The nanobody covers a patch of the bacterial hydrogenase maturation factor HypA made of one face of a helix, the loop after it and a strand near the C-terminus. All structures and outcomes here are computed, and none has been tested in the laboratory.

Target: MHELGIVVHITKTLKGIAEENQLKEIASVSLELGEVSGIIPEILTDCWNYYRKKFPLIEEAELKFETLPAVTYCEDCDKTYPTVQYGKQCPNCGSGHTYLIAGNECNIKEIEAC

Starting nanobody: QVQLVETGGGLVQAGGSLRLSCAASGNTSGIFEMGWYRQAPGKQRELVAAITVEGITEYADSVQGRFTISRDNAKNAVYLQMNSLTPEDTAVYFCNADQRLYRFGGVTIRYWGQGTQVTVSS

Co-folded model of the target and the binder:
Amino acid sequence: MHELGIVVHITKTLKGIAEENQLKEIASVSLELGEVSGIIPEILTDCWNYYRKKFPLIEEAELKFETLPAVTYCEDCDKTYPTVQYGKQCPNCGSGHTYLIAGNECNIKEIEAC
Amino acid sequence: QVQLVETGGGLVQAGGSLRLSCAASGNTSGIFEMGWYRQAPGKQRELVAAITVEGITEYADSVQGRFTISRDNAKNAVYLQMNSLTPEDTAVYFCNADQRLYRFGGVTIRYWGQGTQVTVSS
Repeated sequence: MHELGIVVHITKTLKGIAEENQLKEIASVSLELGEVSGIIPEILTDCWNYYRKKFPLIEEAELKFETLPAVTYCEDCDKTYPTVQYGKQCPNCGSGHTYLIAGNECNIKEIEAC
Repeated sequence: QVQLVETGGGLVQAGGSLRLSCAASGNTSGIFEMGWYRQAPGKQRELVAAITVEGITEYADSVQGRFTISRDNAKNAVYLQMNSLTPEDTAVYFCNADQRLYRFGGVTIRYWGQGTQVTVSS
């Protein structure tokens, strides 16, 4: 399951942070999710709530989300535009020579430590 | 780990003043902002005031002009001078510090103190 793999990776990162900073418990974890990342917050939260119970560090941790907008760059007119509204066709010049520059993120932004 | 110790809370009559203090200790490298939040019974915790290491301040609208946040660089400490207090300022006041973890791509750790009670009587 894609979301479980994300939860495992997040947990590994949190363990590294806790080891280096001598943290015993984390109260919350805030993620930045790109709006076109394909990650479903409800499913990720279900996986998190199952997985977190296995580790004292994150047993009580709340998972929080911030959605990041998707932005696409047009190679032909050197402008950016909102991806969800226009897709692969540039609204300024009609070009299909475009690519995503933001909106595929899944990052830990912030944690709260006790 | 960063530890935060608040002092200065107590009981004061309306119109009075209090000064809160908070000192950060432990591994304080990378702390870029400190501040005060408060939580009244039945309410959500809200920002009161914050100050960056560069000295940029932010205040909640409800305390603007009455409260002043300041910092002591040498001690990693922040202070909240609270003037013209009203019963609506009654709450537990929490010190907060935000630490940037450069080794982990800029992840922020938020630390909280245990809180100090401020009670403003009419």

Numbering runs sequentially along each chain, with no antibody scheme. The binder's CDR3 makes most of the contacts. Leu101, Arg103 and Phe104 lie against the target helix, while Thr108 and Arg110 form backbone hydrogen bonds with the target strand. Every swap is in the binder, and each variant is compared with the template, the best design so far.

## Variant 1

What does Ile56Arg/Arg110Lys do? Ile56, in CDR2, has no steady target contact. Arg110 rests against target Glu110 and Glu112 and bonds to the backbone of target Ile111 and Ala113.

Result: Predicted affinity increases, and this becomes the template. Lys110 keeps the same contacts and a positive charge beside the glutamates, while Arg56 makes no lasting contact. The contacts do not explain the gain.

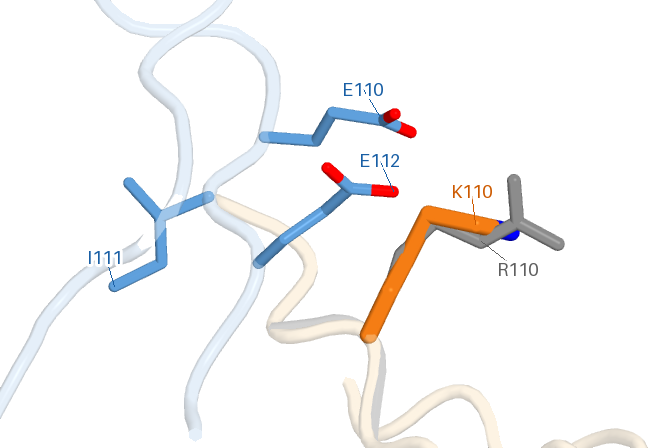
Arg110Lys beside target Glu110, Ile111 and Glu112, with the old side chain gray, the new one orange and target residues blue. The close-ups each come from a single predicted structure, whose polar contacts are dashed; the discussion ignores those that don't recur across predictions.

## Variant 2

How does Arg103Lys/Ile109Met fare? Arg103 forms a salt bridge with target Glu20, and Ile109 sits against target Asn21 and Ile111.

Result: The modelled interaction gets weaker. Lys103 keeps the bridge, but Met109 trades Asn21 for target Leu23. Binder Leu101 also loses Asn21, and Tyr111 loses Leu23. The longer methionine may disturb its neighbours' packing.

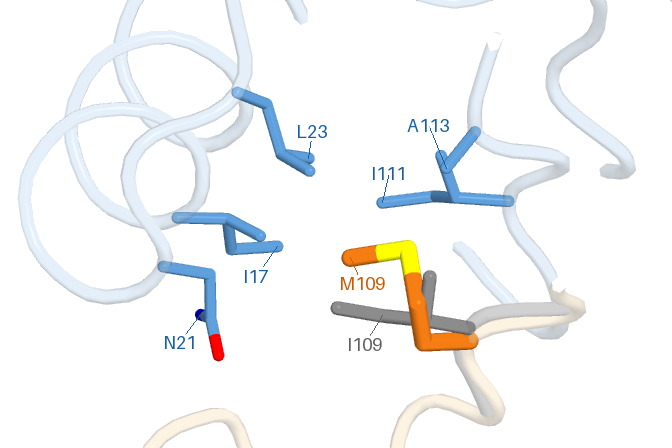
Ile109Met near target Asn21, Leu23 and Ile111.

## Variant 3

What follows from Ile109Leu/Lys110Pro? Ile109 touches target Asn21 and Ile111, and Lys110 pairs with the target strand.

Result: Computed binding goes down sharply, and no reliable pose emerges. Proline lacks the backbone NH used in strand pairing, a likely cause, though leucine may contribute.

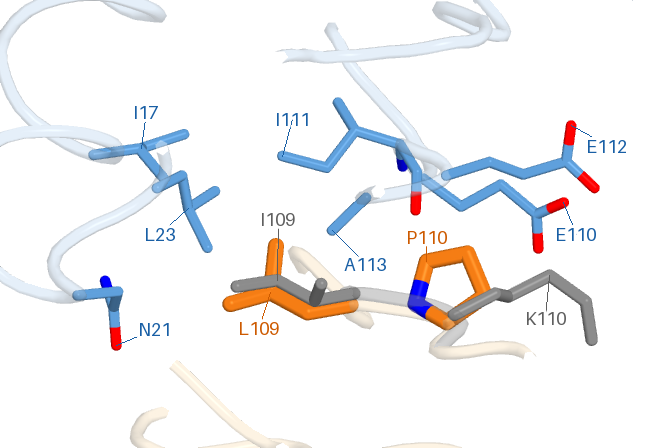
Ile109Leu/Lys110Pro laid onto the template's pose, near target Asn21, Ile111 and Ala113.

## Variant 4

What about Phe104Asn/Thr108His? Phe104 covers target Gly16, Ile17 and Glu20. Thr108 touches target Glu110 and bonds to the backbone of target Lys109 and Ile111.

Result: The pair is expected to hurt. His108 preserves the threonine's contacts, but Asn104 reaches only Ile17. Glycine leaves an open spot on a helix, which a flat ring probably covers better than a small amide.

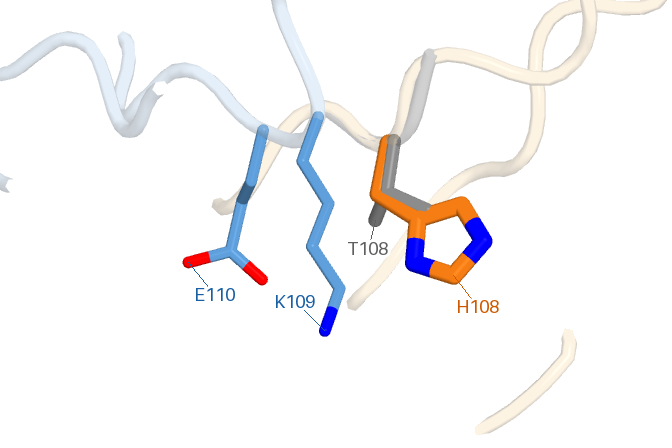
Thr108His beside target Lys109 and Glu110.

## Variant 5

How does Phe104Ser/Thr108Tyr compare? Again the swaps replace the ring on the target helix and the threonine on the target strand.

Result: Predicted affinity decreases greatly. Tyr108 adds a hydrogen bond to target Glu110, but Ser104 touches only target Ile17, and Arg103 stops packing against target Glu20. The new bond apparently cannot offset the lost helix coverage.

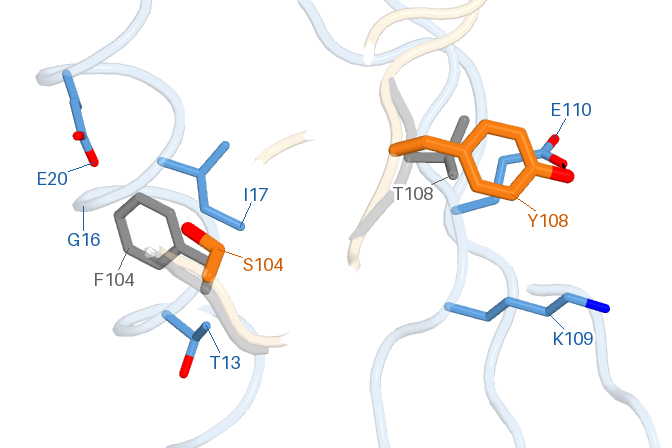
Phe104Ser/Thr108Tyr with target Gly16, Ile17, Glu20 and Glu110.

## Variant 6

What does Asp98Asn/Lys110Arg change? Asp98, in CDR3, makes no stable target contact, and Lys110 lies against target Glu110 and Glu112.

Result: The pair is predicted to be neutral, so the template stays. Asn98 remains off the interface. Arg110 keeps the backbone bonds and gains a salt bridge with Glu110, showing that an extra bridge need not improve a design.

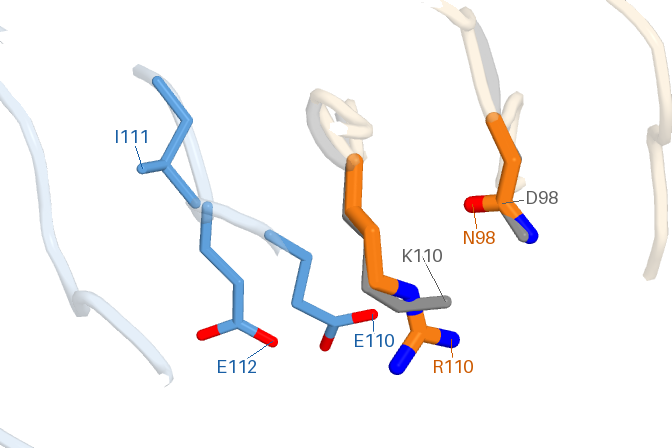
Asp98Asn/Lys110Arg, with target Glu110, Ile111 and Glu112.

## Variant 7

Where does Phe104Arg/Val107Asp lead? Phe104 lies on the target helix, and Val107 touches target Ile108.

Result: The modelled interaction gets much weaker, with no dependable placement of the binder. Both swaps bring charge against nonpolar side chains, where shedding water is probably costly.

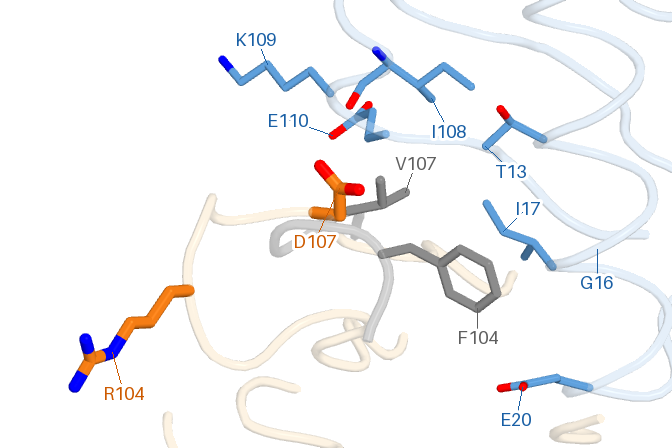
Phe104Arg/Val107Asp laid onto the template's pose, near target Ile17, Glu20 and Ile108.

## Variant 8

What comes of Arg103His/Phe104Ile? Arg103 pairs with the charge of target Glu20, while Phe104 spans target Gly16, Ile17 and Glu20.

Result: Computed binding goes down. His103 offers a hydrogen bond in place of the salt bridge. Ile104 holds only Ile17, which Leu101 no longer touches. Both the lost charge and the reduced coverage may matter.

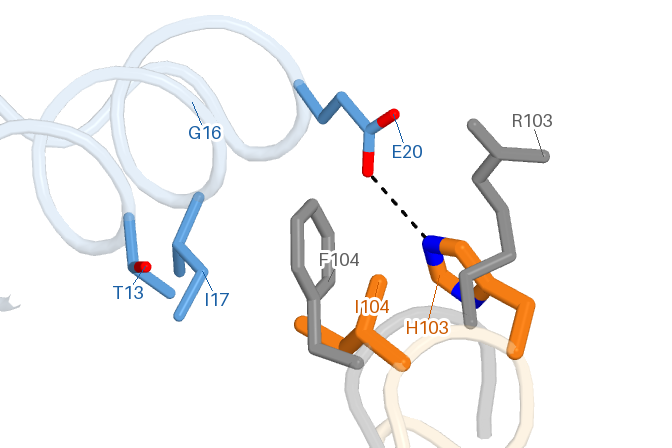
Arg103His/Phe104Ile against target Gly16, Ile17 and Glu20.

## Variant 9

What is the effect of Ser29Phe/Asp98Asn? Neither Ser29, in CDR1, nor Asp98 is in steady contact with the target.

Result: The pair is predicted to be beneficial and joins Ile56Arg/Arg110Lys in the template. Neither new residue engages the target, and Leu101 loses target Asn21, so the contacts leave the gain unexplained. An effect on loop shape is possible.

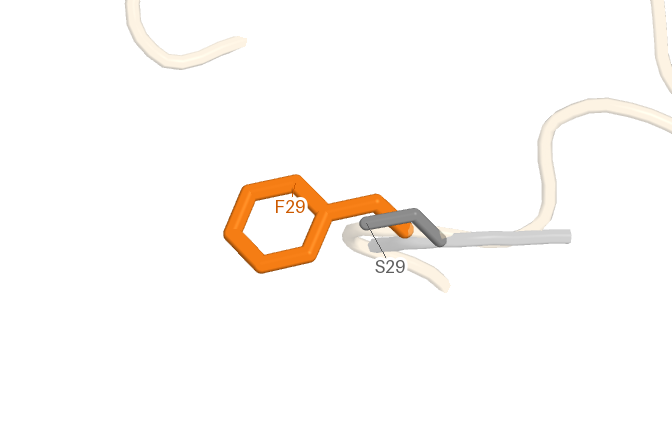
Ser29Phe, with no target residue close enough to be drawn.

## Variant 10

How does Gly106Phe/Ile109Met do? Gly106 grazes target Lys109, and Ile109 nestles against target Asn21 and Ile111.

Result: Predicted affinity decreases steeply. Phe106 still only grazes the target, Met109 adds target Leu23, and binder Lys110 gains a salt bridge with target Glu110. These contacts do not account for the drop. The loop may need glycine's flexibility, or isoleucine's strand-favoring branched shape.

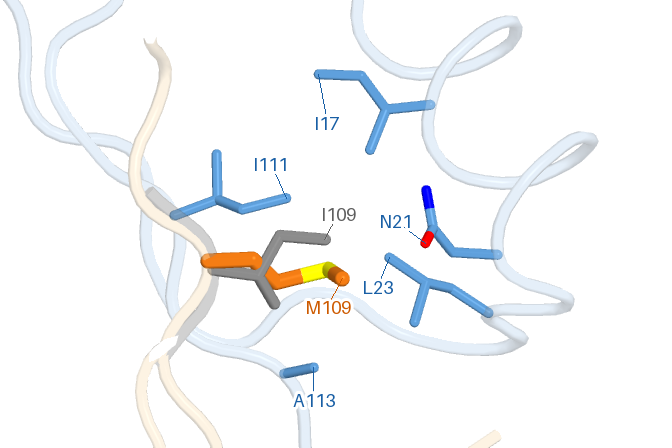
Ile109Met among target Asn21, Leu23 and Ile111.

## Variant 11

What happens with Leu101Ile/Arg103Tyr? Leu101 touches target Ile17, and Arg103 forms the salt bridge to target Glu20.

Result: This is expected to hurt. Ile101 keeps Ile17, but Tyr103 leaves Glu20 for Ile17, and Phe104 loses its hold on the helix. The tyrosine may displace that neighbouring ring as well as removing the charge.

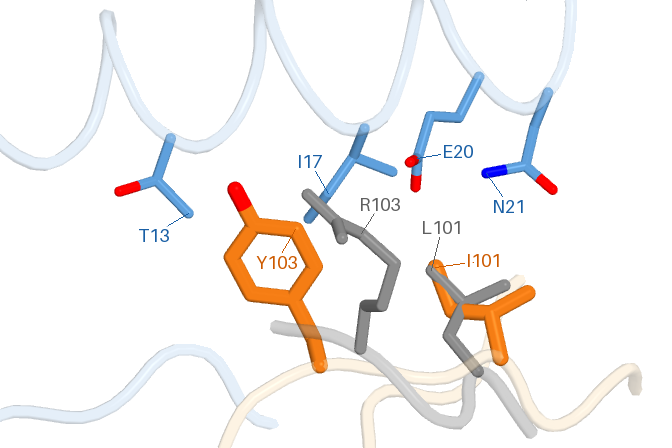
Leu101Ile/Arg103Tyr near target Ile17, Glu20 and Asn21.

## Variant 12

What does Gly106Pro/Tyr111His bring? Gly106 brushes target Lys109, while Tyr111 rests on target Leu23 and Ala113.

Result: The modelled interaction gets weaker. Pro106 and His111 only skim the target. Binder Trp112 gains a backbone bond to Ala113 and Leu101 shifts from target Ile17 to Asn21, while Thr108 loses target Glu110. Histidine may be too small for the nonpolar patch, and proline may reshape the loop.

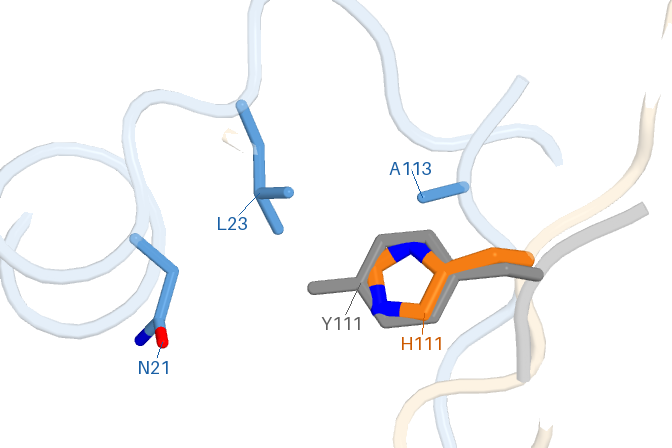
Tyr111His beside target Asn21, Leu23 and Ala113.

## Variant 13

What about Phe104Glu/Val107Ala? Phe104 covers target Gly16, Ile17 and Glu20, and in this template Val107 touches both target Ile17 and Ile108.

Result: Computed binding goes down. Glu104 keeps only Ile17 and sits near the like charge of Glu20, while Ala107 keeps only Ile108. Other contacts rearrange, with binder Gln99 gaining a hydrogen bond to target Asn21 and Gln1 losing one. Repulsion and thinner packing are plausible causes.

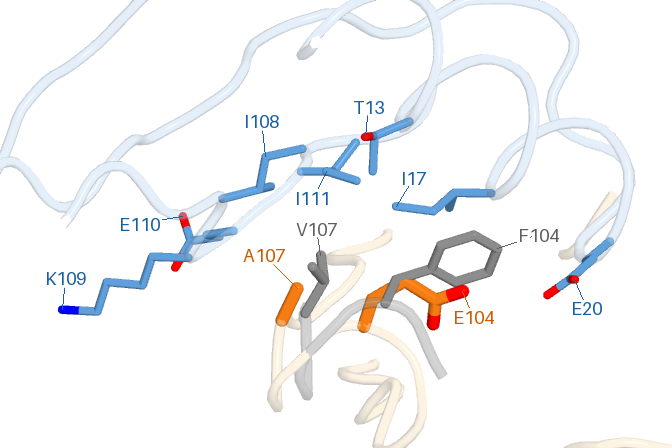
Phe104Glu/Val107Ala near target Ile17, Glu20 and Ile108.

## Variant 14

How does Gln99Tyr/Val107Tyr turn out? Gln99 lightly touches target Asn21, and Val107 bridges target Ile17 and Ile108.

Result: The pair is predicted to be strongly deleterious. Tyr99 stays marginal, while Tyr107 hydrogen-bonds to Asn21 but leaves Ile108. Leu101 loses Ile17, and Phe104 moves from target Glu20 to Thr13. A large ring at 107 probably crowds the loop.

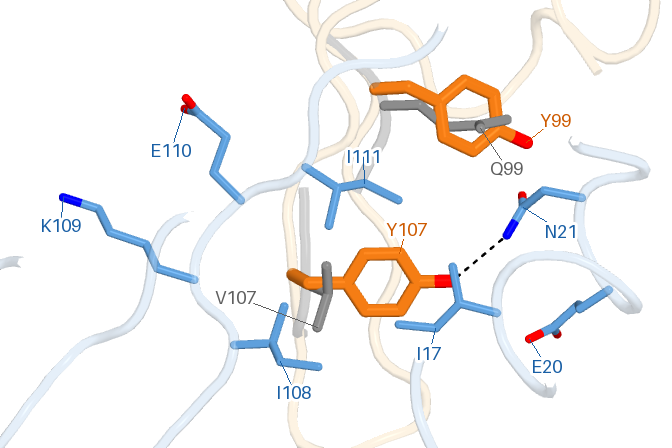
Gln99Tyr/Val107Tyr near target Ile17, Asn21 and Ile108.

## Variant 15

What does Leu101Met/Phe104Leu do? Both original residues touch target Ile17, and Phe104 also reaches target Gly16 and Glu20.

Result: Predicted affinity decreases. Met101 adds target Asn21, but Leu104 retains only Ile17. Hydrophobicity alone seems insufficient at 104, where the ring's breadth probably counts.

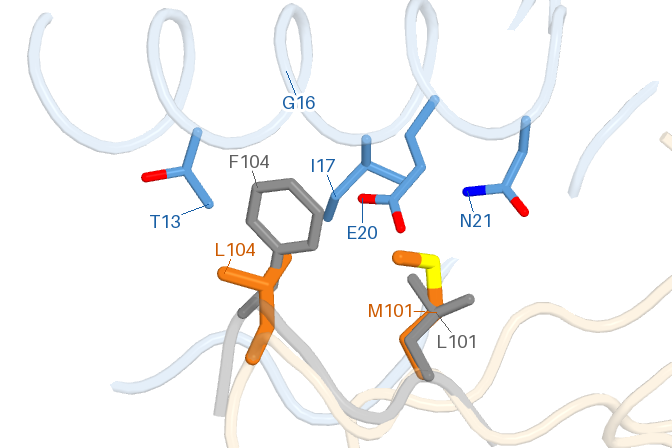
Leu101Met/Phe104Leu against target Gly16, Ile17, Glu20 and Asn21.

## Variant 16

What results from Phe104Ile/Ile109His? Phe104 lies across the target helix, and Ile109 contacts target Asn21 and Ile111.

Result: Computed binding goes far down, and the pose becomes uncertain. Ile104 still allowed a pose in variant 8, which suggests that polar histidine beside target Ile111 adds to the damage.

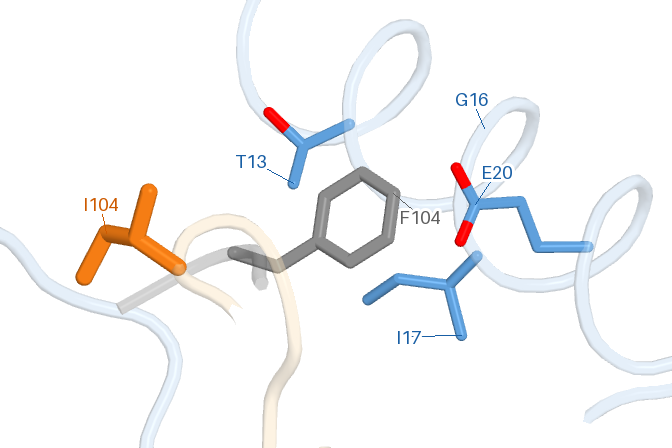
Phe104Ile laid onto the template's pose, by target Gly16, Ile17 and Glu20.

## What the target wants

The best design is variant 9, carrying Ser29Phe/Ile56Arg/Asp98Asn/Arg110Lys. Its modelled interface is confident, and its predicted binding is far stronger than the starting nanobody's.

Final nanobody: QVQLVETGGGLVQAGGSLRLSCAASGNTFGIFEMGWYRQAPGKQRELVAAITVEGRTEYADSVQGRFTISRDNAKNAVYLQMNSLTPEDTAVYFCNANQRLYRFGGVTIKYWGQGTQVTVSS

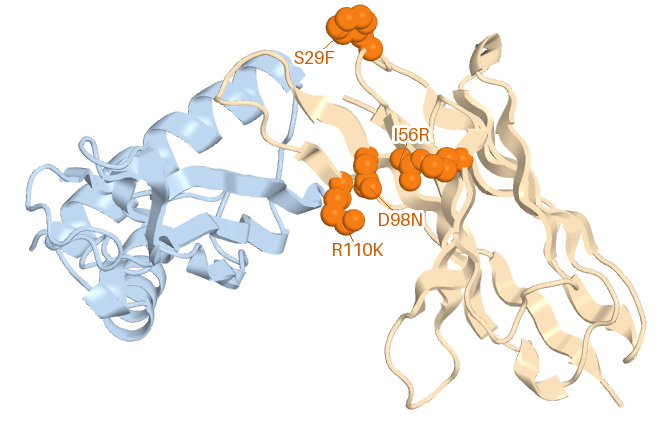
The final complex, with the target pale blue, the binder pale orange and side chains that differ from the start as orange spheres.

Because the swaps came in pairs, preferences at single positions are inferences. On the helix, the predictions favor a broad aromatic ring at binder 104 over target Gly16, Ile17 and Glu20, arginine at 103 for Glu20, and leucine at 101 against Ile17. Between helix and strand, they favor compact, branched nonpolar residues, binder Val107 and Ile109, with glycine kept at 106.

Along the target strand, they favor intact backbone pairing through binder 108 and 110, with threonine at 108 and lysine or arginine at 110 beside target Glu110 and Glu112. Binder Tyr111 covers target Leu23 and Ala113, while framework Gln1 and Trp112 bond to target Asn21 and Glu112, respectively.

The predictions argue against proline in the paired strand, charge at binder 104 or 107, a smaller residue at 104 and bulk at 107. They favor preserving this CDR3 packing over adding isolated polar bonds, and exploring positions outside the contact surface, where three of the four retained swaps lie.